# Minibinder variants against a phage adenine methyltransferase

An arginine in a loop, with an aspartate just two positions along, distinguished this site on the phage N-6-adenine-methyltransferase from Lactobacillales. The site also took in other polar loops and a hydrophobic helix near the N-terminus. All structures and outcomes described here came from computation, with no experimental measurement.

Target sequence: MSLSYKAIMTSDNQDWETPQELFDNLNNEFDFELDAFASDKNAKCKHFFTERDDAFQQDWTKYKSIFINPPYTSKVQDEVLKKINDTISSNWMGVIVLLIPARTDTKRWHDYIFNKADDIRFIKGRLRFEVDGIPRGSSTFPSAVIVYDLRNKEEVAE

Starting minibinder, 94 residues: QSDEEKAVAAFEKFLDIVFAYIEENNLELDEDYKKDDLIEALEDYKEAGGDPSMKGLVIYSFRFGVNVLNQIDGITDEDKEDLKEAFVDLLANI

Co-folded model of the target and the binder:
């Protein structure tokens, strides 16, 4: 017995929101100022960028604690990691926390995460991302929380 | 052949289509996907209380395949829809 073509085809969702419990736990730890990839109705911080704002055109160094849950296409993942790398390579003394697929054998993980992040927290199982605050079924990828913590980066003699 | 094995077989055929598309268009895929990747994901899905019926397995497998398409650098929206349709055709016939 075959399933309806339409039922299968329409099962894909585009707007994946961070699970509220995961965000709350991280926010208790890091006290985020900025939700860099949000919408007006799903923003989790007082300061946020929407798609119209375009996070890649913004100055992230204005914020001391940044939460990032971006779209997970190949291009956007690369652009986010390059922007993070630019931010952490400056004189910025804050913290960035990134939620990203744990596809550890990719070039982007080896170029921007391994040996550059201060902490990598692998999430057990598959996250249940939310739409309009309602948990959906398990994601189709493993997830990790990546921490870049420069808050205590004091001037060090070279 | 179990319902899971049928979905995995459809996914393996889908990957053949995807790899041919990538080669024909000189594109890149960020990592090498295999049928075992779906097998592992389905185990996690079921352990998390996912619907074990053919309907649940097919829908989850489709979403897994769409995630693979999202990792193709340079794919157009039109081509992604065409490949999604190809995968739906494979899944609807198991």
């Amino acid at each position: 017995m075959s399933l309806s073509y339409k039922a299968i085809m329409t099962s894909d969702n585009q707007d994946w929101e961070t699970p509220q419990e995961l965000f709350d736990n991280l926010n208790n730890e890091f006290d985020f100022e900025l939700d860099a990839f949000a919408s007006d109705k799903n923003a989790k911080c007082k300061h946020f960028f929407t798609e119209r704002d375009d996070a890649f055109q913004q100055d992230w160094t204005k914020y001391k604690s940044i939460f990032i849950n971006p779209p997970y296409t190949s291009k956007v993942q690369d652009e986010v990691l390059k922007k993070i790398n630019d931010t952490i390579s400056s004189n910025w003394m804050g913290v960035i926390v990134l939620l990203i697929p744990a596809r550890t054998d990719t070039k982007r993980w080896h170029d921007y995460i391994f040996n550059k992040a201060d902490d990598i927290r692998f999430i057990k199982g598959r996250l249940r991302f939310e739409v309009d605050g309602i948990p959906r079924g398990s994601s189709t990828f493993p997830s990790a929380v990546i921490v870049y913590d420069l808050r205590n980066k004091e001037e060090v003699a070279e | 052949q179990s319902d899971e094995e049928k979905a995995v077989a459809a996914f393996e055929k889908f990957l053949d289509i995807v790899f041919a598309y990538i080669e024909e268009n000189n594109l890149e895929l960020d990592e090498d996907y295999k049928k075992d990747d779906l097998i592992e994901a389905l185990e996690d899905y079921k352990e998390a209380g996912g619907d074990p019926s053919m309907k649940g397995l097919v829908i989850y497998s489709f979403r897994f395949g769409v995630n693979v398409l999202n990792q193709i650098d340079g794919i157009t929206d039109e081509d992604k829809e065409d490949l999604k349709e190809a995968f739906v055709d494979l899944l609807a016939n198991i």

Each step altered the incumbent, meaning the best design so far, and was compared with it. Changes were carried forward only when the variant became the new incumbent.

## The target's Y72 loop and hydrophobic helix

Step 1 made Q71L in binder helix 3, where the glutamine had hydrogen-bonded to target Q77 and the backbone of target Y72. Carrying Q71L, the binder was predicted to interact more weakly with the target than the incumbent did. The variant could not be placed reliably. Leucine has no polar side-chain atoms, so the loss of those hydrogen bonds was the likely cause.

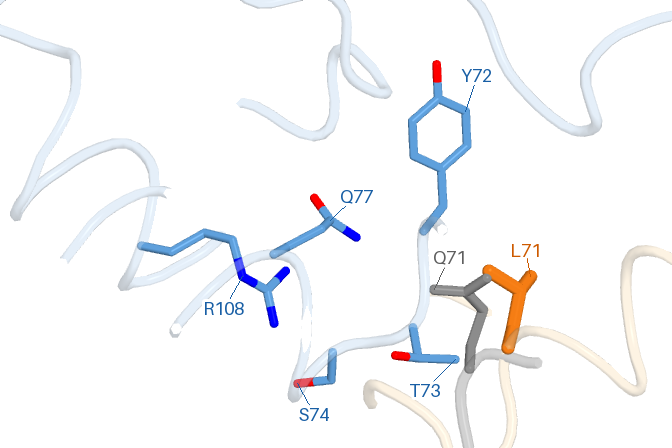
Q71L beside target Y72, S74 and Q77, with the old side chain in gray, the new one in orange and target residues in blue. Here and below, any dashes link polar atoms that lie close in one sampled model; a bond that most other predictions lack is treated as absent in the text.

Step 2 made V88G in binder helix 4, where the valine had rested against target Y5, I8 and M9. The computed consequence for complex formation was a loss, and no dependable model of the complex emerged. Glycine probably left this hydrophobic patch uncovered, and its flexibility may also have loosened the helix.

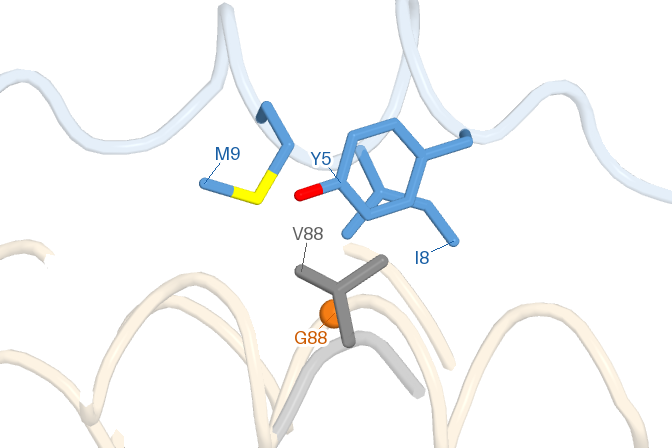
V88G facing target Y5, I8 and M9.

Step 3 made N70I in binder helix 3, at a residue whose backbone had hydrogen-bonded to the backbone of target S74. Against the target, the variant was predicted to perform worse than the incumbent. Its placement was uncertain. Isoleucine can in principle make the same backbone bond, so that contact alone did not explain the result.

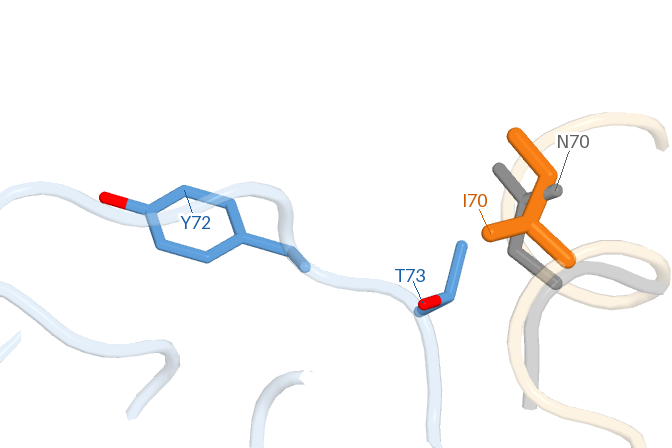
N70I near target Y72 and T73, with the variant laid onto the earlier design's pose.

Step 4 combined D44Y/F62L. In binder helix 2, D44 had formed a salt bridge with target R126, while F62 in helix 3 had lain against target I8 and M9. Binding was expected to be weaker than the incumbent's, and the model gave no trustworthy arrangement. The lost negative charge, the smaller hydrophobic side chain or both could have been responsible.

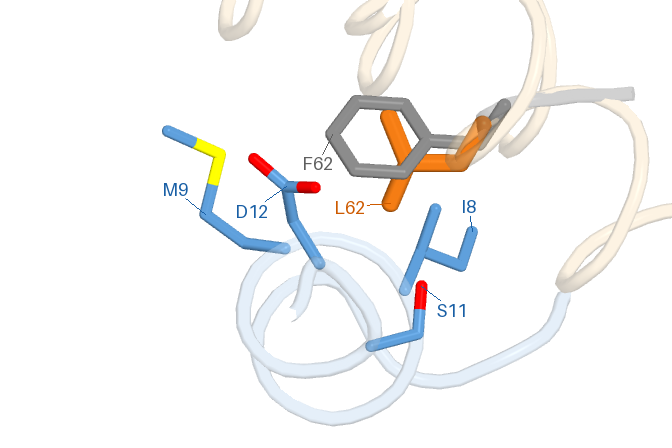
F62L near target I8, M9, S11 and D12, with the variant superimposed on the earlier design's pose.

Step 5 made N70S, again at the binder residue whose main chain met that of target S74. Given N70S, the variant was expected to fall short of the incumbent in binding. No new contacts could be assigned with confidence. Since neither a small polar residue nor a branched hydrophobic one had stood in for asparagine, its particular size and polarity may have supported the local geometry.

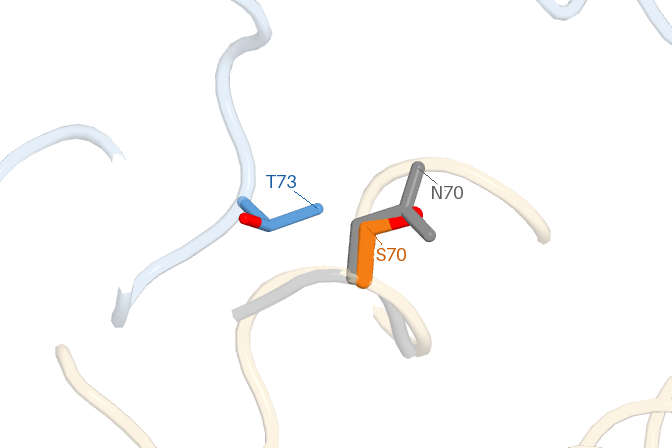
N70S next to target T73.

## The target's N-terminal segment

Step 6 combined K55D/A92L. K55 in binder helix 3 had touched target L3, and A92 in helix 4 had made no lasting contact. The predicted binding outlook was strongly positive, and this variant became the incumbent.

Binder D55 lay against target M1, S2 and L3 and hydrogen-bonded to the side chain and backbone of S2. Binder L92 covered target Y5 and I8, and binder I59 gained contact with target I8 and S11. A short hydrogen-bond acceptor plausibly suited the exposed chain end, while leucine extended the hydrophobic face. Their separate contributions could not be told apart.

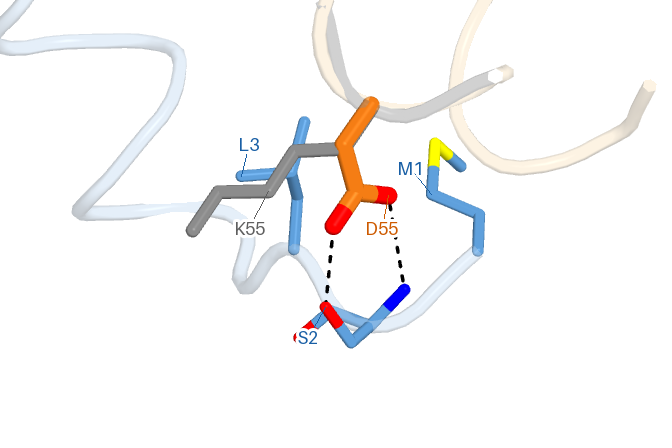
K55D alongside target M1, S2 and L3.

Step 7 combined A41W/D55S. A41 in binder helix 2 had only grazed target R126, whereas binder D55 had hydrogen-bonded to target S2 and touched its neighbors. Carrying these changes, the binder formed a far weaker predicted interaction than the incumbent, with no reliable bound position. Serine may have been too short to replace aspartate, or tryptophan may have crowded the target arginine.

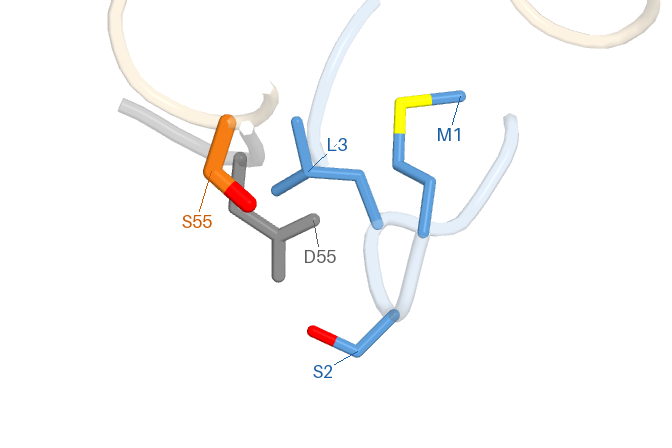
D55S with target M1, S2 and L3.

Step 8 combined D55R/F62Y, both in binder helix 3. D55 had engaged target M1, S2 and L3, and F62 had leaned on target I8, M9 and D12. For complex formation, the computed result was a large loss. The binding geometry was left unresolved. A long, positive arginine could not accept hydrogen bonds as aspartate did, and tyrosine may have pushed a hydroxyl into a mostly nonpolar contact. Either could have contributed.

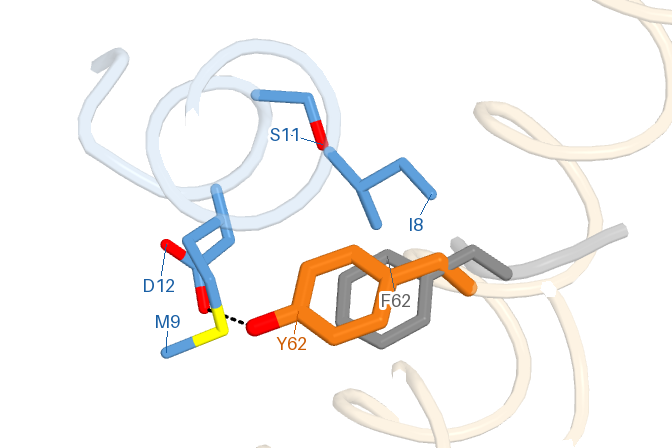
F62Y facing target I8, M9, S11 and D12.

## The target's R103 loop and the edges of the site

Step 9 made E31H in a binder loop. The glutamate had formed a salt bridge with target R103 but had also sat close to the negative charge of target D105. Against the target, the E31H variant was predicted to perform better than the incumbent, and it took over that role.

Binder H31 rested on target D105 and hydrogen-bonded to it. Nearby, binder D30 exchanged its links to target S74 and R108 for contact with target T106 and a hydrogen bond to the backbone of target K107. Binder D73 gained a hydrogen bond to target S74. Replacing a repulsion with a hydrogen bond apparently outweighed the lost salt bridge.

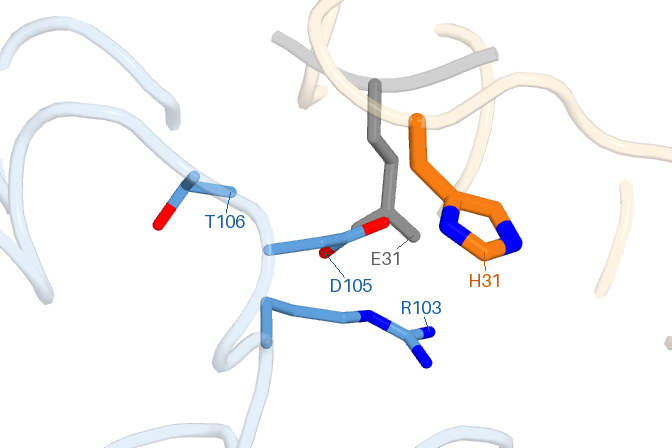
E31H beside target R103, D105 and T106.

Step 10 combined D55Y/N67Y in binder helix 3. D55 had hydrogen-bonded to target S2 and touched target L3, while N67 had just brushed target R103, T140 and F141. For this variant, binding was expected to be far weaker than the incumbent's. No convincing complex was obtained. An aromatic ring may have been too bulky at either position, though neither change was tested alone.

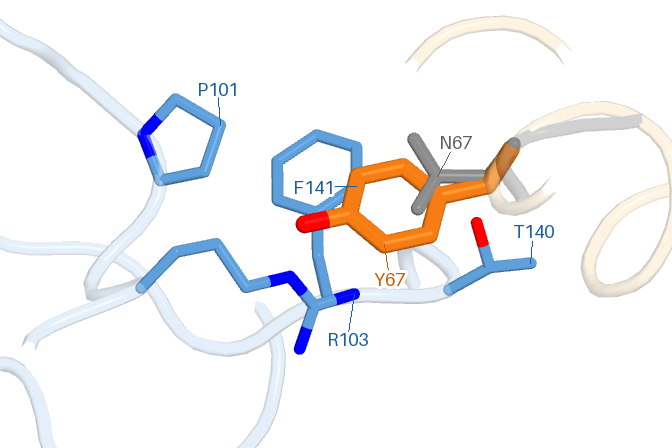
N67Y among target P101, R103, T140 and F141, with the variant laid onto the earlier design's pose.

Step 11 combined D55N/D73N, turning two binder acids into amides. D55 had contacted target S2 and L3, and the loop residue D73 had hydrogen-bonded to target S74 while lying near the like charge of target D78. Given these changes, the variant was expected roughly to equal the incumbent in binding, and it was not kept.

Binder N55 preserved the hydrogen bonds to target S2, while binder N73 only skimmed target S74 and D78. Binder D30 returned from target T106 and K107 to S74 and R108. This suggested that shape and hydrogen bonding mattered more than charge at position 55, although the two changes could have offset each other.

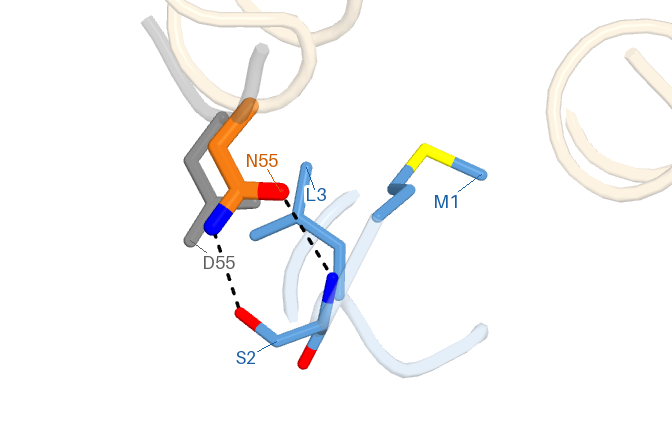
D55N near target M1, S2 and L3.

Step 12 made L92I in binder helix 4, where leucine had covered target Y5 and I8. The predicted binding outlook was about neutral, so leucine stayed. The isoleucine met target M1 and S4 instead, and binder R63 lost contact with target T140. One set of packing contacts seemed to compensate for another at this edge.

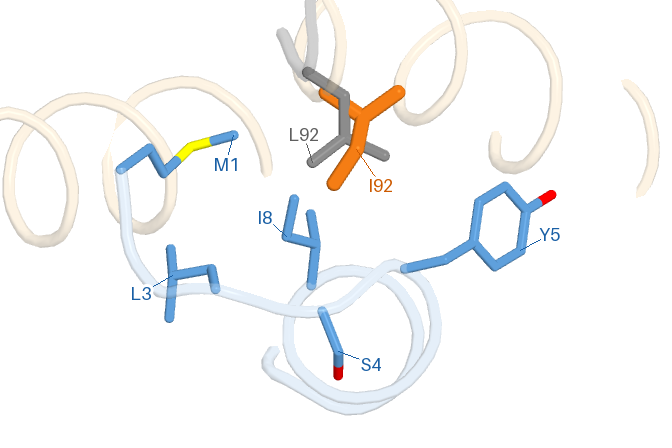
L92I among target M1, S4, Y5 and I8.

## The target's R126 and polar loops

Step 13 made D44K in binder helix 2, where the aspartate had formed a salt bridge with target R126. Carrying D44K, the binder was predicted to interact far more weakly than the incumbent. The model could not settle where it sat. Turning an attraction into a repulsion between positive charges was the likely reason, and the earlier D44Y/F62L result was also consistent with a need for an acid here.

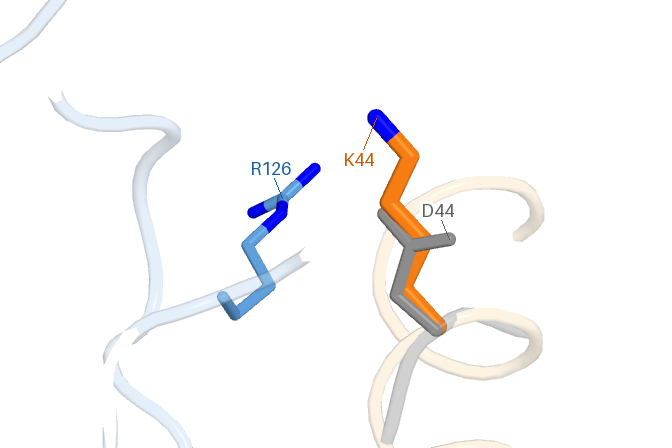
D44K opposite target R126, with the variant superimposed on the earlier design's pose.

Step 14 made N70W in binder helix 3. The asparagine had touched target T73 and shared a backbone hydrogen bond with target S74. The computed effect on complex formation was a large loss. The binder shifted on the target, and the tryptophan found no stable partner. Binder R63 lost its contacts with target W16 and S138, and binder D73 lost its hydrogen bond to target S74. As with isoleucine and serine, the replacement probably failed to reproduce asparagine's fit, with bulk adding to the problem here.

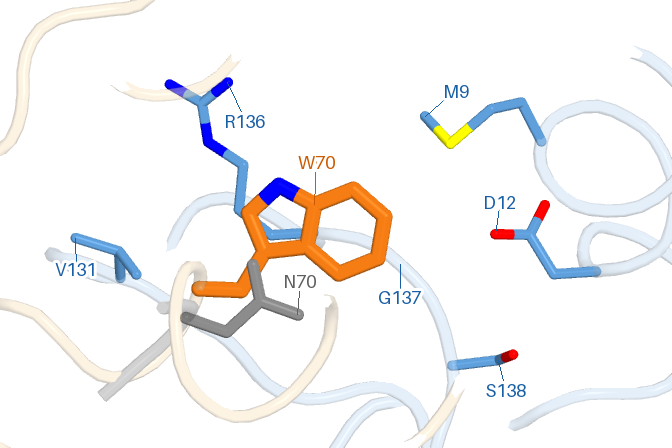
N70W with target M9, D12, V131, R136 and S138, with the old binder laid onto the new pose.

Step 15 made N67D in binder helix 3, where the asparagine had made only glancing contact with target R103, T140 and F141. Against the target, this variant was predicted to perform better than the incumbent, which it replaced.

Binder D67 formed a salt bridge with target R103 and a hydrogen bond to target T140. Binder H31 also came to rest on that arginine, binder D30 moved from target T106 and K107 back to S74 and R108, and binder R63 left target T140. With almost no change in size, aspartate probably supplied the charged partner that target R103 had lost with E31H.

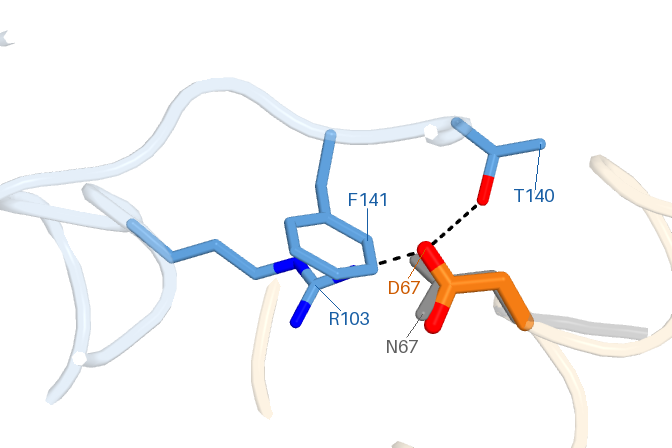
N67D beside target R103, T140 and F141.

## Binder helix 3 against target M1 and L3

Step 16 combined I59V/L91K. I59 in binder helix 3 had nestled against target L3, I8 and S11, and L91 in helix 4 had scarcely reached target M1. For this variant, binding was expected to be weaker than the incumbent's.

The valine kept only faint contact with target L3 and S11, and the lysine had no consistent partner. Binder D30 switched again to target T106 and K107, and binder H31 left target R103. The shorter valine may have loosened the hydrophobic packing, but a cost from the lysine could not be excluded.

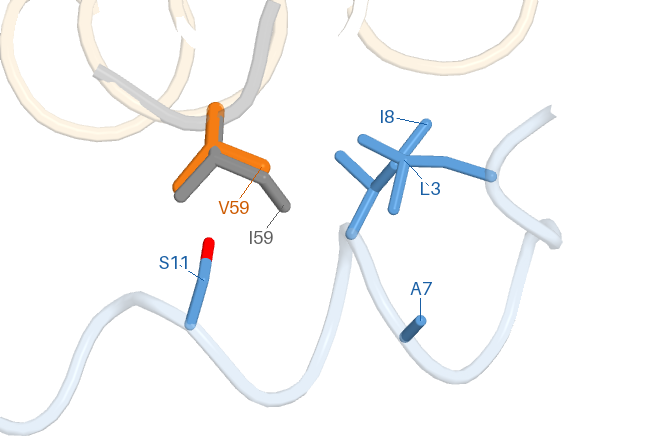
I59V facing target L3, A7, I8 and S11.

Step 17 made M54R in binder helix 3, where the methionine had lain against target M1. Given M54R, the variant was expected to fall short of the incumbent in binding. The arginine made no persistent contact. Binder D55 lost its packing on target S2 and its bond to that residue's backbone, and binder V58 parted from target M1, although binder R63 regained target T140. Methionine had probably helped hold the target's chain end where neighboring binder residues could reach it.

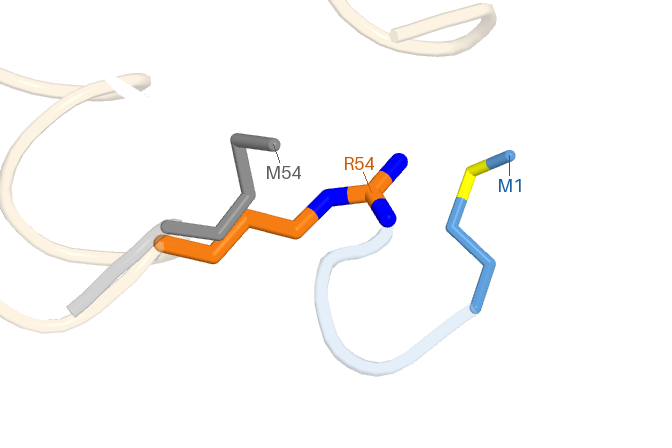
M54R next to target M1.

## The whole interface

The best design overall carried E31H/K55D/N67D/A92L. It was predicted to bind far better than the starting design, and its interface was modeled with confidence.

Final sequence: QSDEEKAVAAFEKFLDIVFAYIEENNLELDHDYKKDDLIEALEDYKEAGGDPSMDGLVIYSFRFGVDVLNQIDGITDEDKEDLKEAFVDLLLNI

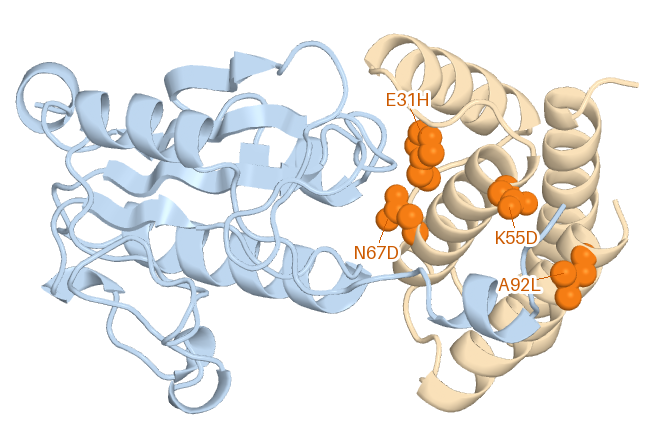
The whole final complex, with the target in pale blue, the binder in pale orange and the side chains that differ from the start as orange spheres.

The predictions favored a hydrophobic face over target M1, L3, Y5, I8 and M9, built from binder M54, V58, I59, F62, V88 and leucine or isoleucine at 92. Beside it, they favored a short hydrogen-bonding residue at binder position 55, aspartate or apparently asparagine, to engage target S2.

Across the polar loops, they favored aspartates at binder positions 44 and 67, opposite target R126 and R103, and histidine at 31 beside target D105. Binder N70 and Q71 were best left in place against the target's Y72 to Q77 stretch. Binder D30, Y33, Y60, F64, V66, K84 and E85 also made modeled contacts but were never varied.

The predictions argued against a positive charge at binder position 44 or 54, glutamate beside target D105, glycine at binder position 88, and the replacements tried at 70 and 71. On the less certain evidence of paired changes, they also disfavored bulky residues at binder positions 41, 55 and 67, serine at 55, valine at 59, leucine or tyrosine at 62, and lysine at 91.